# Side-chain substitutions in a minibinder directed at a CinA domain protein

The starting design is a 76-residue minibinder that lays its third β-strand alongside a strand of its target, a CinA C-terminal domain-containing protein from Gammaproteobacteria. All structures and binding outcomes here are predictions, with no measurements behind them.

Target sequence: MTETLSDLALQLSVELEKQSLTMATAESCTGGWVSQVLTAVPGSSGWFEGGIVSYSNAMKHRLLDVSEELLSTYGAVSQPVAEQMARGVARKLGVQASIAISGIAGPGGGTVDKPVGTVHIAWYRRGKTFSEAFLFTGDRQQVREQSVRVALSELIRLLQ

Starting design: QLILRVSTPYIEEDDVLYYYIHIQIFLRENGEERLELNRSGWFEYDSEEELREVRAEAEELVAASFREVRERLAAQ

Predicted structure:
């Protein structure tokens, strides 16, 4: 049985409250969907500090302190950029946990090296940053939804 | 056949020291490789004792990643 995004957000809230942690999000291709799911939980203001949607390279640099050199070298959809987004939002918003997502939801924007469905997700938790690269299948909405689902489920696992 | 590649360069960012690990696991079949997992971890440390601890955590991350891929493939 696949848990709903609402179920995942509720599970995450339990872990954050139990450990007295707060979190933030840095989203690009998901457009704020992680934040929407999190803020739908009653009482989320107690553990959700905020989210930044950084849709351009300039905003990733200005708002999240993502290195301009990394952006030019690896592109916005890349492991080092997602990692800096996660650390950057955690530092800027003063939280102990974060989720960052950067990817190509399509239908356009893919390349041979980064086809449509390429998504990098990073997680920050108290001095540790983890990241993983995915190639999700489906249309734009399906790629975005899979990104949100994995972002939430993996943070729950990392907190347990 | 599973092929494991690990990279652990030492990194300093914003005057913070990190132990970094990049884990890639490939499945090789019939002369072709398919990337099954591409994962990394950054672990802050500020002492030799913390460095030893984060190295142990990173080693466990490698072991856990390898087990995860083996379990995923066995379920196919």
């Amino acid at each position: 049985m696949t848990e709903t995004l609402s179920d995942l957000a509720l599970q995450l809230s339990v872990e954050l409250e139990k450990q007295s942690l707060t979190m933030a999000t840095a989203e690009s291709c998901t457009g704020g969907w992680v934040s929407q799911v999190l803020t739908a939980v009653p009482g989320s203001s107690g553990w959700f500090e905020g989210g930044i949607v950084s849709y351009s390279n300039a905003m990733k640099h200005r708002l999240l302190d993502v290195s301009e050199e990394l952006l030019s070298t690896y592109g916005a959809v890349s492991q080092p950029v997602a990692e800096q987004m996660a650390r950057g939002v955690a530092r800027k918003l003063g939280v102990q946990a974060s989720i960052a997502i950067s990817g190509i939801a399509g239908p356009g924007g893919g390349t041979v090296d980064k086809p449509v469905g390429t998504v990098h997700i990073a997680w920050y938790r108290r001095g540790k940053t983890f990241s993983e690269a995915f190639l999700f299948t489906g249309d734009r909405q399906q790629v975005r939804e899979q990104s949100v689902r994995v972002a939430l489920s993996e943070l729950i696992r990392l907190l347990q | 056949q599973l092929i494991l590649r690990v990279s652990t360069p030492y990194i300093e960012e914003d005057d913070v020291l990190y132990y970094y690990i990049h884990i890639q696991i490939f499945l090789r079949e019939n002369g072709e490789e398919r990337l099954e997992l591409n994962r990394s971890g950054w672990f802050e440390y500020d002492s030799e004792e913390e460095l030893r601890e984060v190295r142990a955590e990173a080693e466990e991350l490698v072991a856990a990643s390898f087990r995860e891929v083996r379990e995923r493939l066995a379920a196919q």

Binder residues Asn38, Ser40, Trp42 and Glu44 form backbone hydrogen bonds with target Ala133, Ser131, Thr129 and Gly127, respectively. Beside this pairing, binder Phe43 and Leu61 rest against target Phe130. Salt bridges join binder Glu13, Arg39 and Glu57 to target Arg87, Glu132 and Lys128, in that order. Each trial mutates the best design so far and is compared with it.

(1) Binder Ser40 to Ala, in the third strand, is predicted to improve binding. The side-chain hydrogen bond to target Gln79 disappears, while the backbone bond to Ser131 remains. The hydroxyl thus seems dispensable, perhaps because its bond does not repay the cost of shedding water. Ala40 is carried forward.

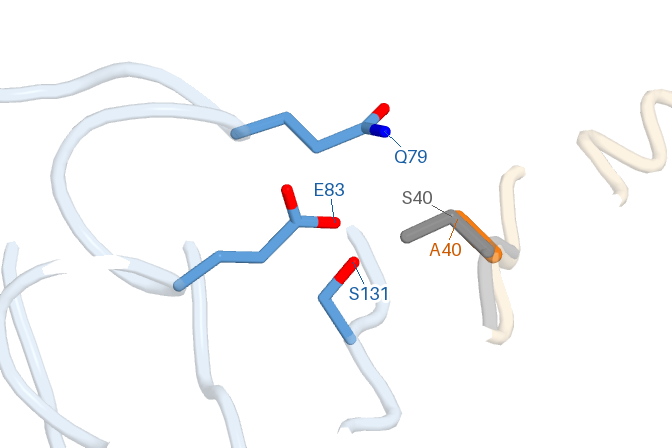
Ser40 to Ala beside target Gln79, Glu83 and Ser131, with the old side chain gray, the new one orange and target residues blue. Only one of the repeated predictions is pictured each time, with dashes for its possible hydrogen bonds; some don't hold up in repeat predictions, and the text doesn't count them.

(2) With Tyr18 to Asn in the second strand and Leu61 to Tyr in the helix, the binder outperforms the best design so far in silico. Position 18 gives up a marginal contact with target Arg87, and Tyr61 covers target Phe130 as leucine did, possibly with a better aromatic fit. Binder Tyr20 also shifts from target Gln79 to Glu83, which Trp42 releases. Both mutations are kept, though neither can be credited alone.

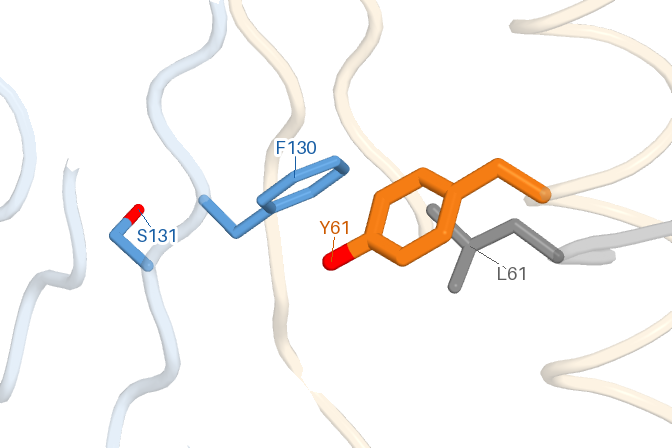
Leu61 to Tyr, with target Phe130 and Ser131.

(3) Arg39 to Gln and Glu44 to Tyr, both in the binder's pairing strand, greatly reduce predicted binding. Beforehand, Arg39 forms a salt bridge with target Glu132 and Glu44 pairs with target Gly127; afterwards, the binder cannot be placed reliably. Losing the salt bridge is a plausible cause, but either mutation could be responsible. Both are dropped.

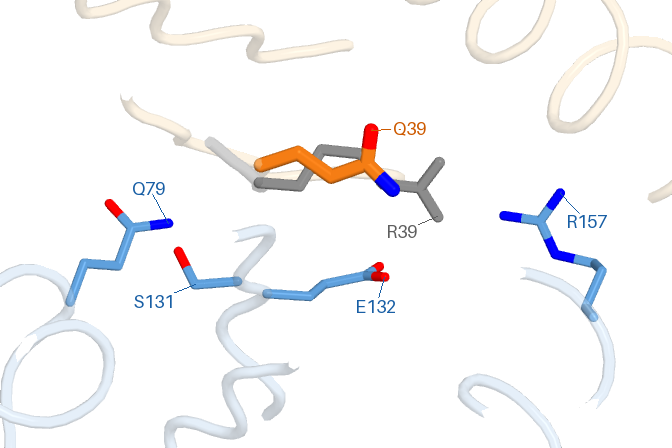
Arg39 to Gln, overlaid on the earlier pose, with target Gln79, Ser131, Glu132 and Arg157.

(4) Changing Gln1 to Met, at the binder's N-terminus, is predicted to impair binding severely. Gln1 has no lasting contact with the target, yet the variant has no dependable binding position. The contacts do not explain this, and Gln1 stays.

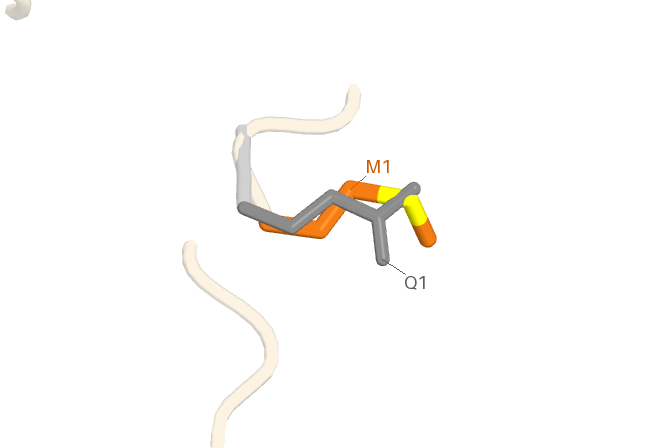
Gln1 to Met, overlaid on the earlier pose, with no target residue near enough to draw.

(5) A binder carrying Ala40 to Met and Trp42 to Gln underperforms in silico by a wide margin. Both positions keep their backbone bonds, and Met40 reaches target Gln79. Gln42 hydrogen-bonds to target Arg87, against which the tryptophan had lain. Binder Tyr20 and His22 lose their bonds to target Glu83 and Gln79, respectively. Removing the broad indole surface or crowding position 40 may outweigh the new contacts. Neither mutation is retained.

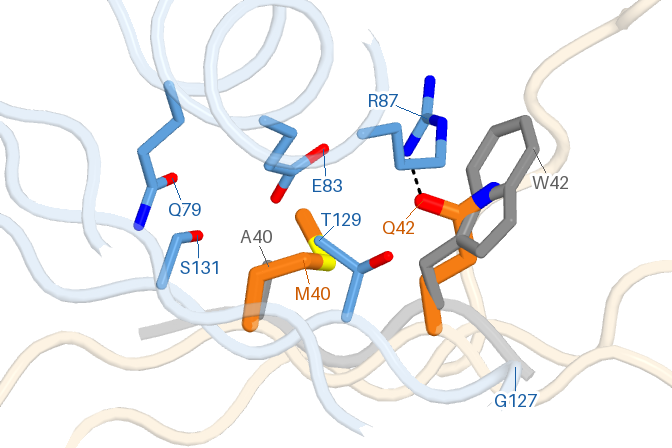
Trp42 to Gln and Ala40 to Met, with target Gln79, Glu83, Arg87, Thr129 and Ser131.

(6) Predicted binding is sharply reduced by Val6 to Ser in the binder's first strand. Neither residue steadily touches the target, although binder Tyr20 moves from target Glu83 back to Gln79. Valine favors β-structure more than serine does, so the cost may lie in the binder's own fold. Val6 remains.

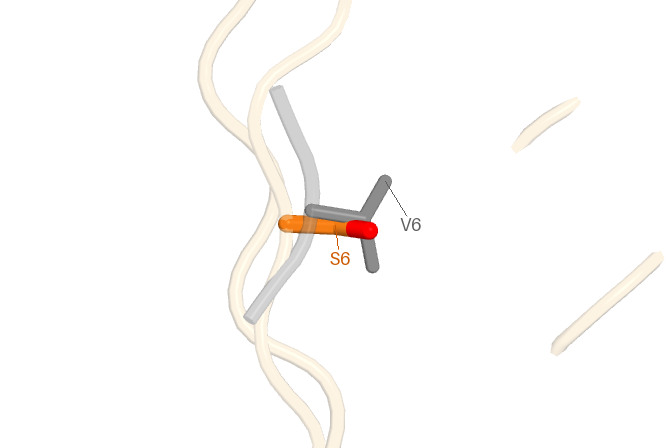
Val6 to Ser, with no target residue within drawing range.

(7) Together, Pro9 to Ala, Gly41 to Ala and Phe43 to Tyr improve predicted binding. Binder Gly41 only grazes target Thr129 and Phe130, whereas Ala41 sits against Phe130, suggesting that its methyl fills a small gap. Tyr43 preserves the ring's contacts with target Lys128 and Phe130, and position 9, in the first strand, stays out of contact. Binder Trp42 regains target Glu83 from Tyr20, while His22 loses its bond to target Gln79. All three mutations are adopted, their separate contributions unknown.

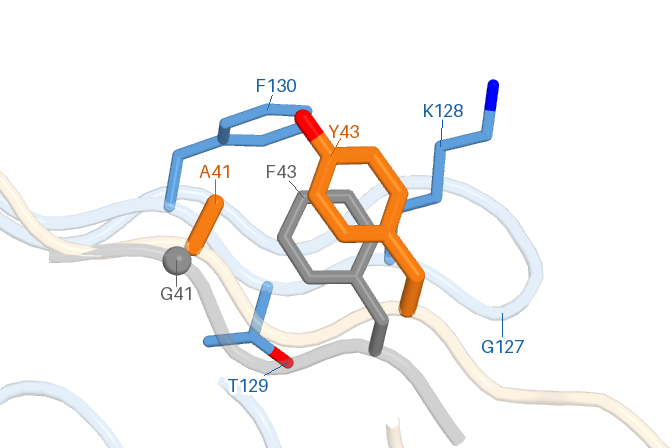
Phe43 to Tyr and Gly41 to Ala, with target Gly127, Lys128, Thr129 and Phe130.

(8) Binder Asn38 to Asp is predicted to impair binding greatly. Asn38 lies against target Ala133 and pairs with its backbone, but with aspartate no reliable complex emerges. Because the two side chains are similar in size, charge is the likely cause, perhaps through repulsion from target Glu132. The mutation is discarded.

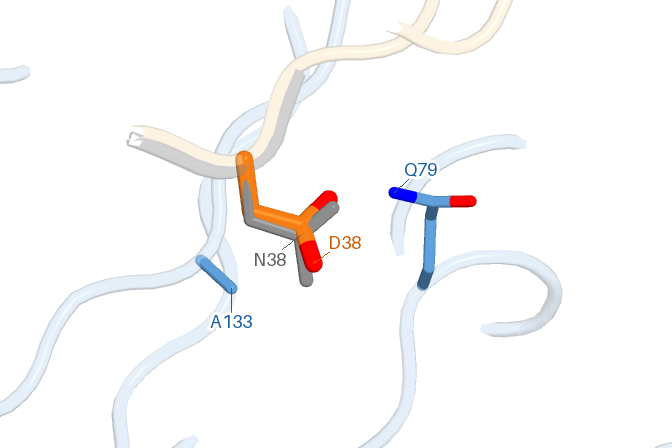
Asn38 to Asp, overlaid on the earlier pose, with target Gln79 and Ala133.

(9) The combination of Tyr10 to Pro, Asn38 to Asp and Ser65 to Met underperforms in silico. Binder position 38 loses its hold on target Ala133, consistent with fraying at that end of the paired strands. Positions 10, in the first strand, and 65, in the helix, make no stable target contact before or after. The contacts leave open why the penalty is milder than for Asp38 alone. None of the three is kept.

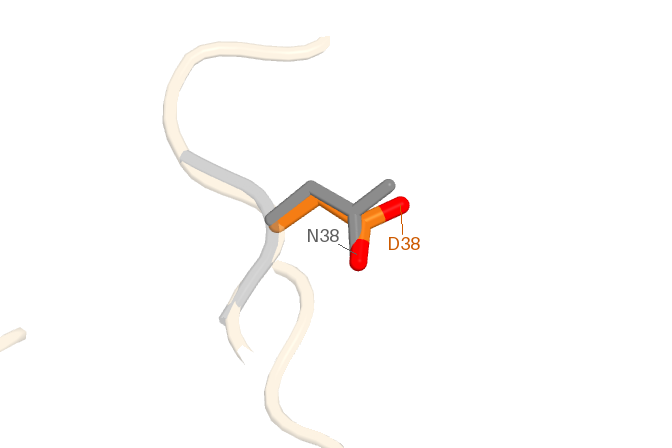
Asn38 to Asp, with the old binder overlaid on the new pose and no target residue near enough to draw.

(10) When Gln24 to Lys, Asn38 to Asp and Arg70 to Glu are combined, predicted binding is greatly reduced. Of these binder residues, only Asn38 steadily contacts the target, at Ala133, and the variant cannot be docked with confidence. Asp38 alone could account for this, so little is learned about position 24 in the second strand or 70 in the helix. The set is dropped.

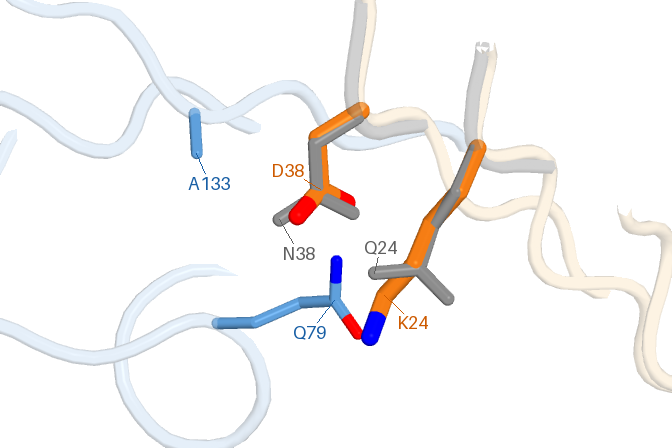
Asn38 to Asp and Gln24 to Lys, overlaid on the earlier pose, with target Gln79 and Ala133.

(11) Arg39 to Ser with Ala41 to Lys strongly underperforms in silico. These binder positions previously meet target Glu132 and Phe130, and the variant finds no convincing placement. Serine cannot form the salt bridge, and lysine brings a long, charged chain to a hydrophobic contact made by a methyl group. Either could disrupt the interface, and neither is retained.

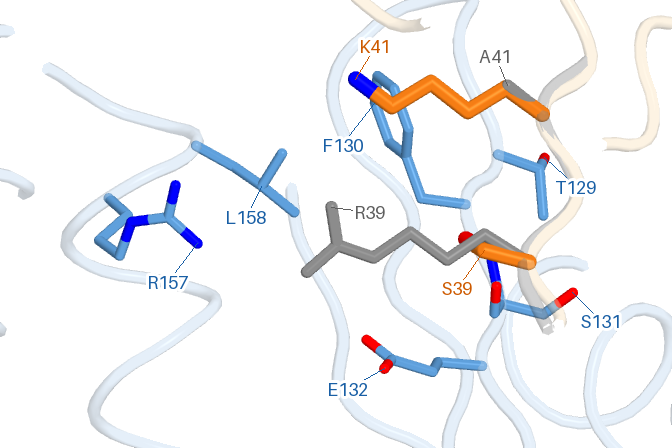
Arg39 to Ser and Ala41 to Lys, overlaid on the earlier pose, with target Phe130, Glu132, Arg157 and Leu158.

(12) Mutating binder Val6 to Thr and Asn38 to Glu is predicted to impair binding severely. Val6 has no steady target contact and Asn38 pairs with target Ala133, while the variant's position is uncertain. A second acidic residue at 38 fits the charge argument, but position 6 is also sensitive to a polar substitution in trial 6. Both mutations are set aside.

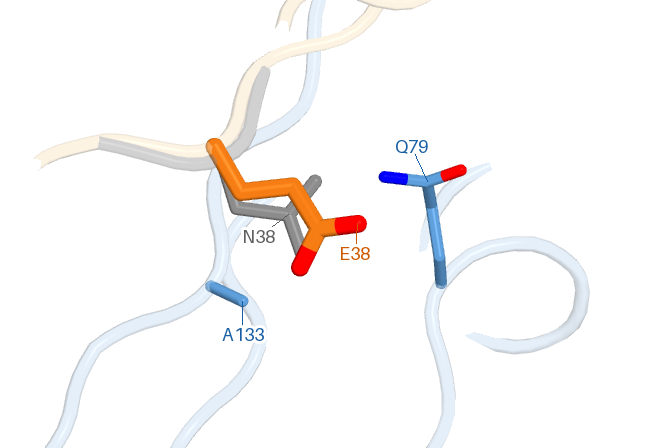
Asn38 to Glu, overlaid on the earlier pose, with target Gln79 and Ala133.

(13) Tyr20 to Ile and Glu44 to Arg bring a large reduction in predicted binding. Beforehand, binder Tyr20 only brushes target Gln79 from the second strand, and Glu44 pairs with target Gly127; afterwards, no trustworthy arrangement is found. Arginine might be repelled by target Lys128 or Arg87, although losing the tyrosine could matter as much. Neither mutation goes forward.

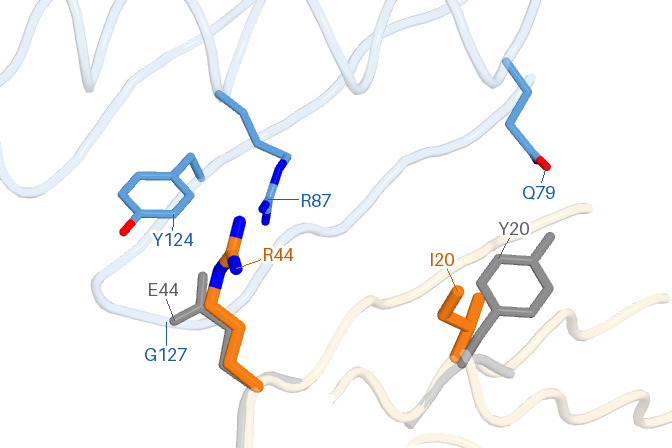
Glu44 to Arg and Tyr20 to Ile, overlaid on the earlier pose, with target Gln79, Arg87, Tyr124 and Gly127.

(14) With Glu13 to Arg in its first strand, the binder underperforms heavily in silico. Glu13 forms a salt bridge with target Arg87, so the reversal would set two positive charges face to face. This probably explains why the variant lacks a well-defined complex. Glu13 is preserved.

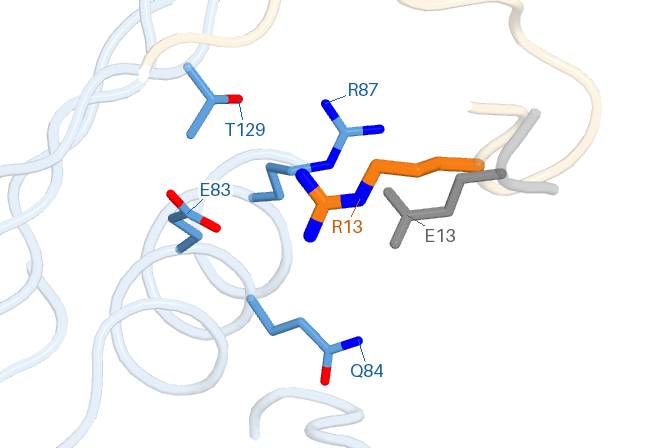
Glu13 to Arg, overlaid on the earlier pose, with target Glu83, Gln84, Arg87 and Thr129.

(15) Ser65 to Met alone, in the binder's helix, reduces predicted binding. Neither side chain engages the target consistently. Elsewhere, target Glu154 gains packing and a salt bridge with binder Arg39, but also comes near the like-charged binder Glu68. These mixed changes give no clear explanation, and Ser65 stays.

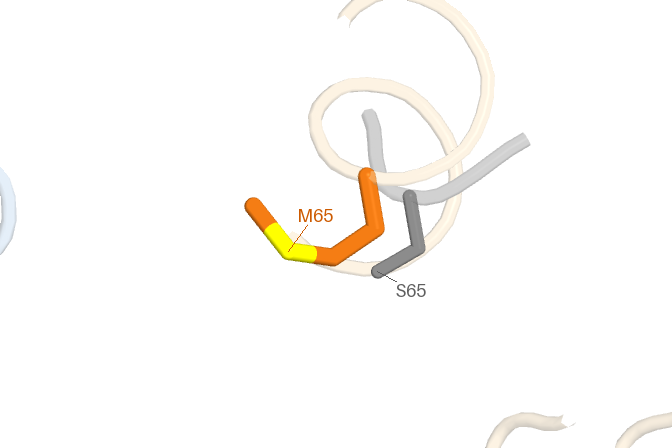
Ser65 to Met, with no target residue close enough to show.

(16) Ile11 to Val in the binder's first strand and Asp46 to Ser in a loop are predicted to improve binding. Neither position holds a target contact before or after. Binder Arg39 gains a salt bridge to target Glu154, which binder Glu68 also approaches. Both changes accompany the opposite outcome in trial 15, however, so the contacts do not account for the gain. Both mutations are kept.

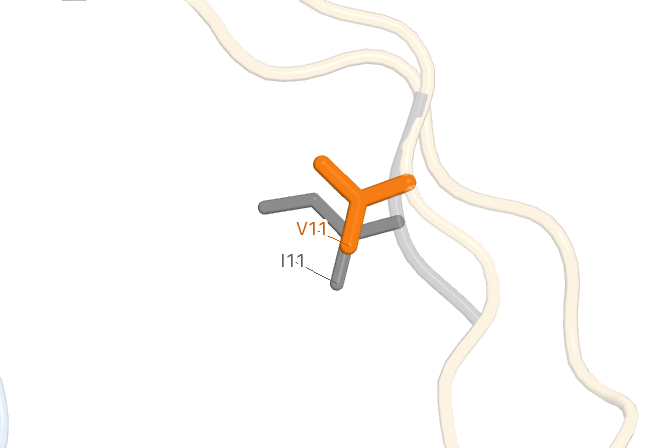
Ile11 to Val, with no target residue within drawing range.

The design from trial 16 is the best overall. It far outperforms the starting design in silico, and its interface is confidently predicted. It carries Pro9 to Ala, Ile11 to Val, Tyr18 to Asn, Ser40 to Ala, Gly41 to Ala, Phe43 to Tyr, Asp46 to Ser and Leu61 to Tyr.

Final design: QLILRVSTAYVEEDDVLNYYIHIQIFLRENGEERLELNRAAWYEYSSEEELREVRAEAEEYVAASFREVRERLAAQ

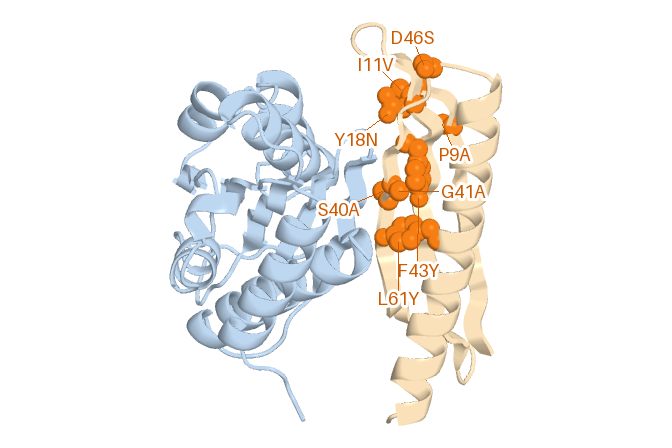
The final complex, with the target pale blue, the binder pale orange and side chains that differ from the start as orange spheres.

For this target, the predictions favor a binder strand, here residues 38 to 44, paired with target Gly127 to Ala133. Along it they favor neutral Asn38, alanines at 40 and 41, and a large aromatic at 42 against target Glu83 and Thr129. Target Phe130 centers a hydrophobic patch covered by binder Ala41, Tyr43 and Tyr61, the last also reaching target Leu158. Binder Tyr20 adds a hydrogen bond to target Gln79. Of the retained mutations, only Ser40 to Ala is tested alone.

The favored designs also match charges, with binder Arg39 facing target Glu132 and Glu154, and binder Glu57 facing target Lys128. Glutamate is preferred to arginine at binder position 13, although its bridge to target Arg87 is not among the final contacts. Single mutations of the binder also argue against Asp38 and, without any direct contact, Met1, Ser6 and Met65. Combined mutations suggest, less firmly, avoiding Glu38, long side chains at 40 and 41, and replacement of Tyr20, Arg39, Trp42 or Glu44.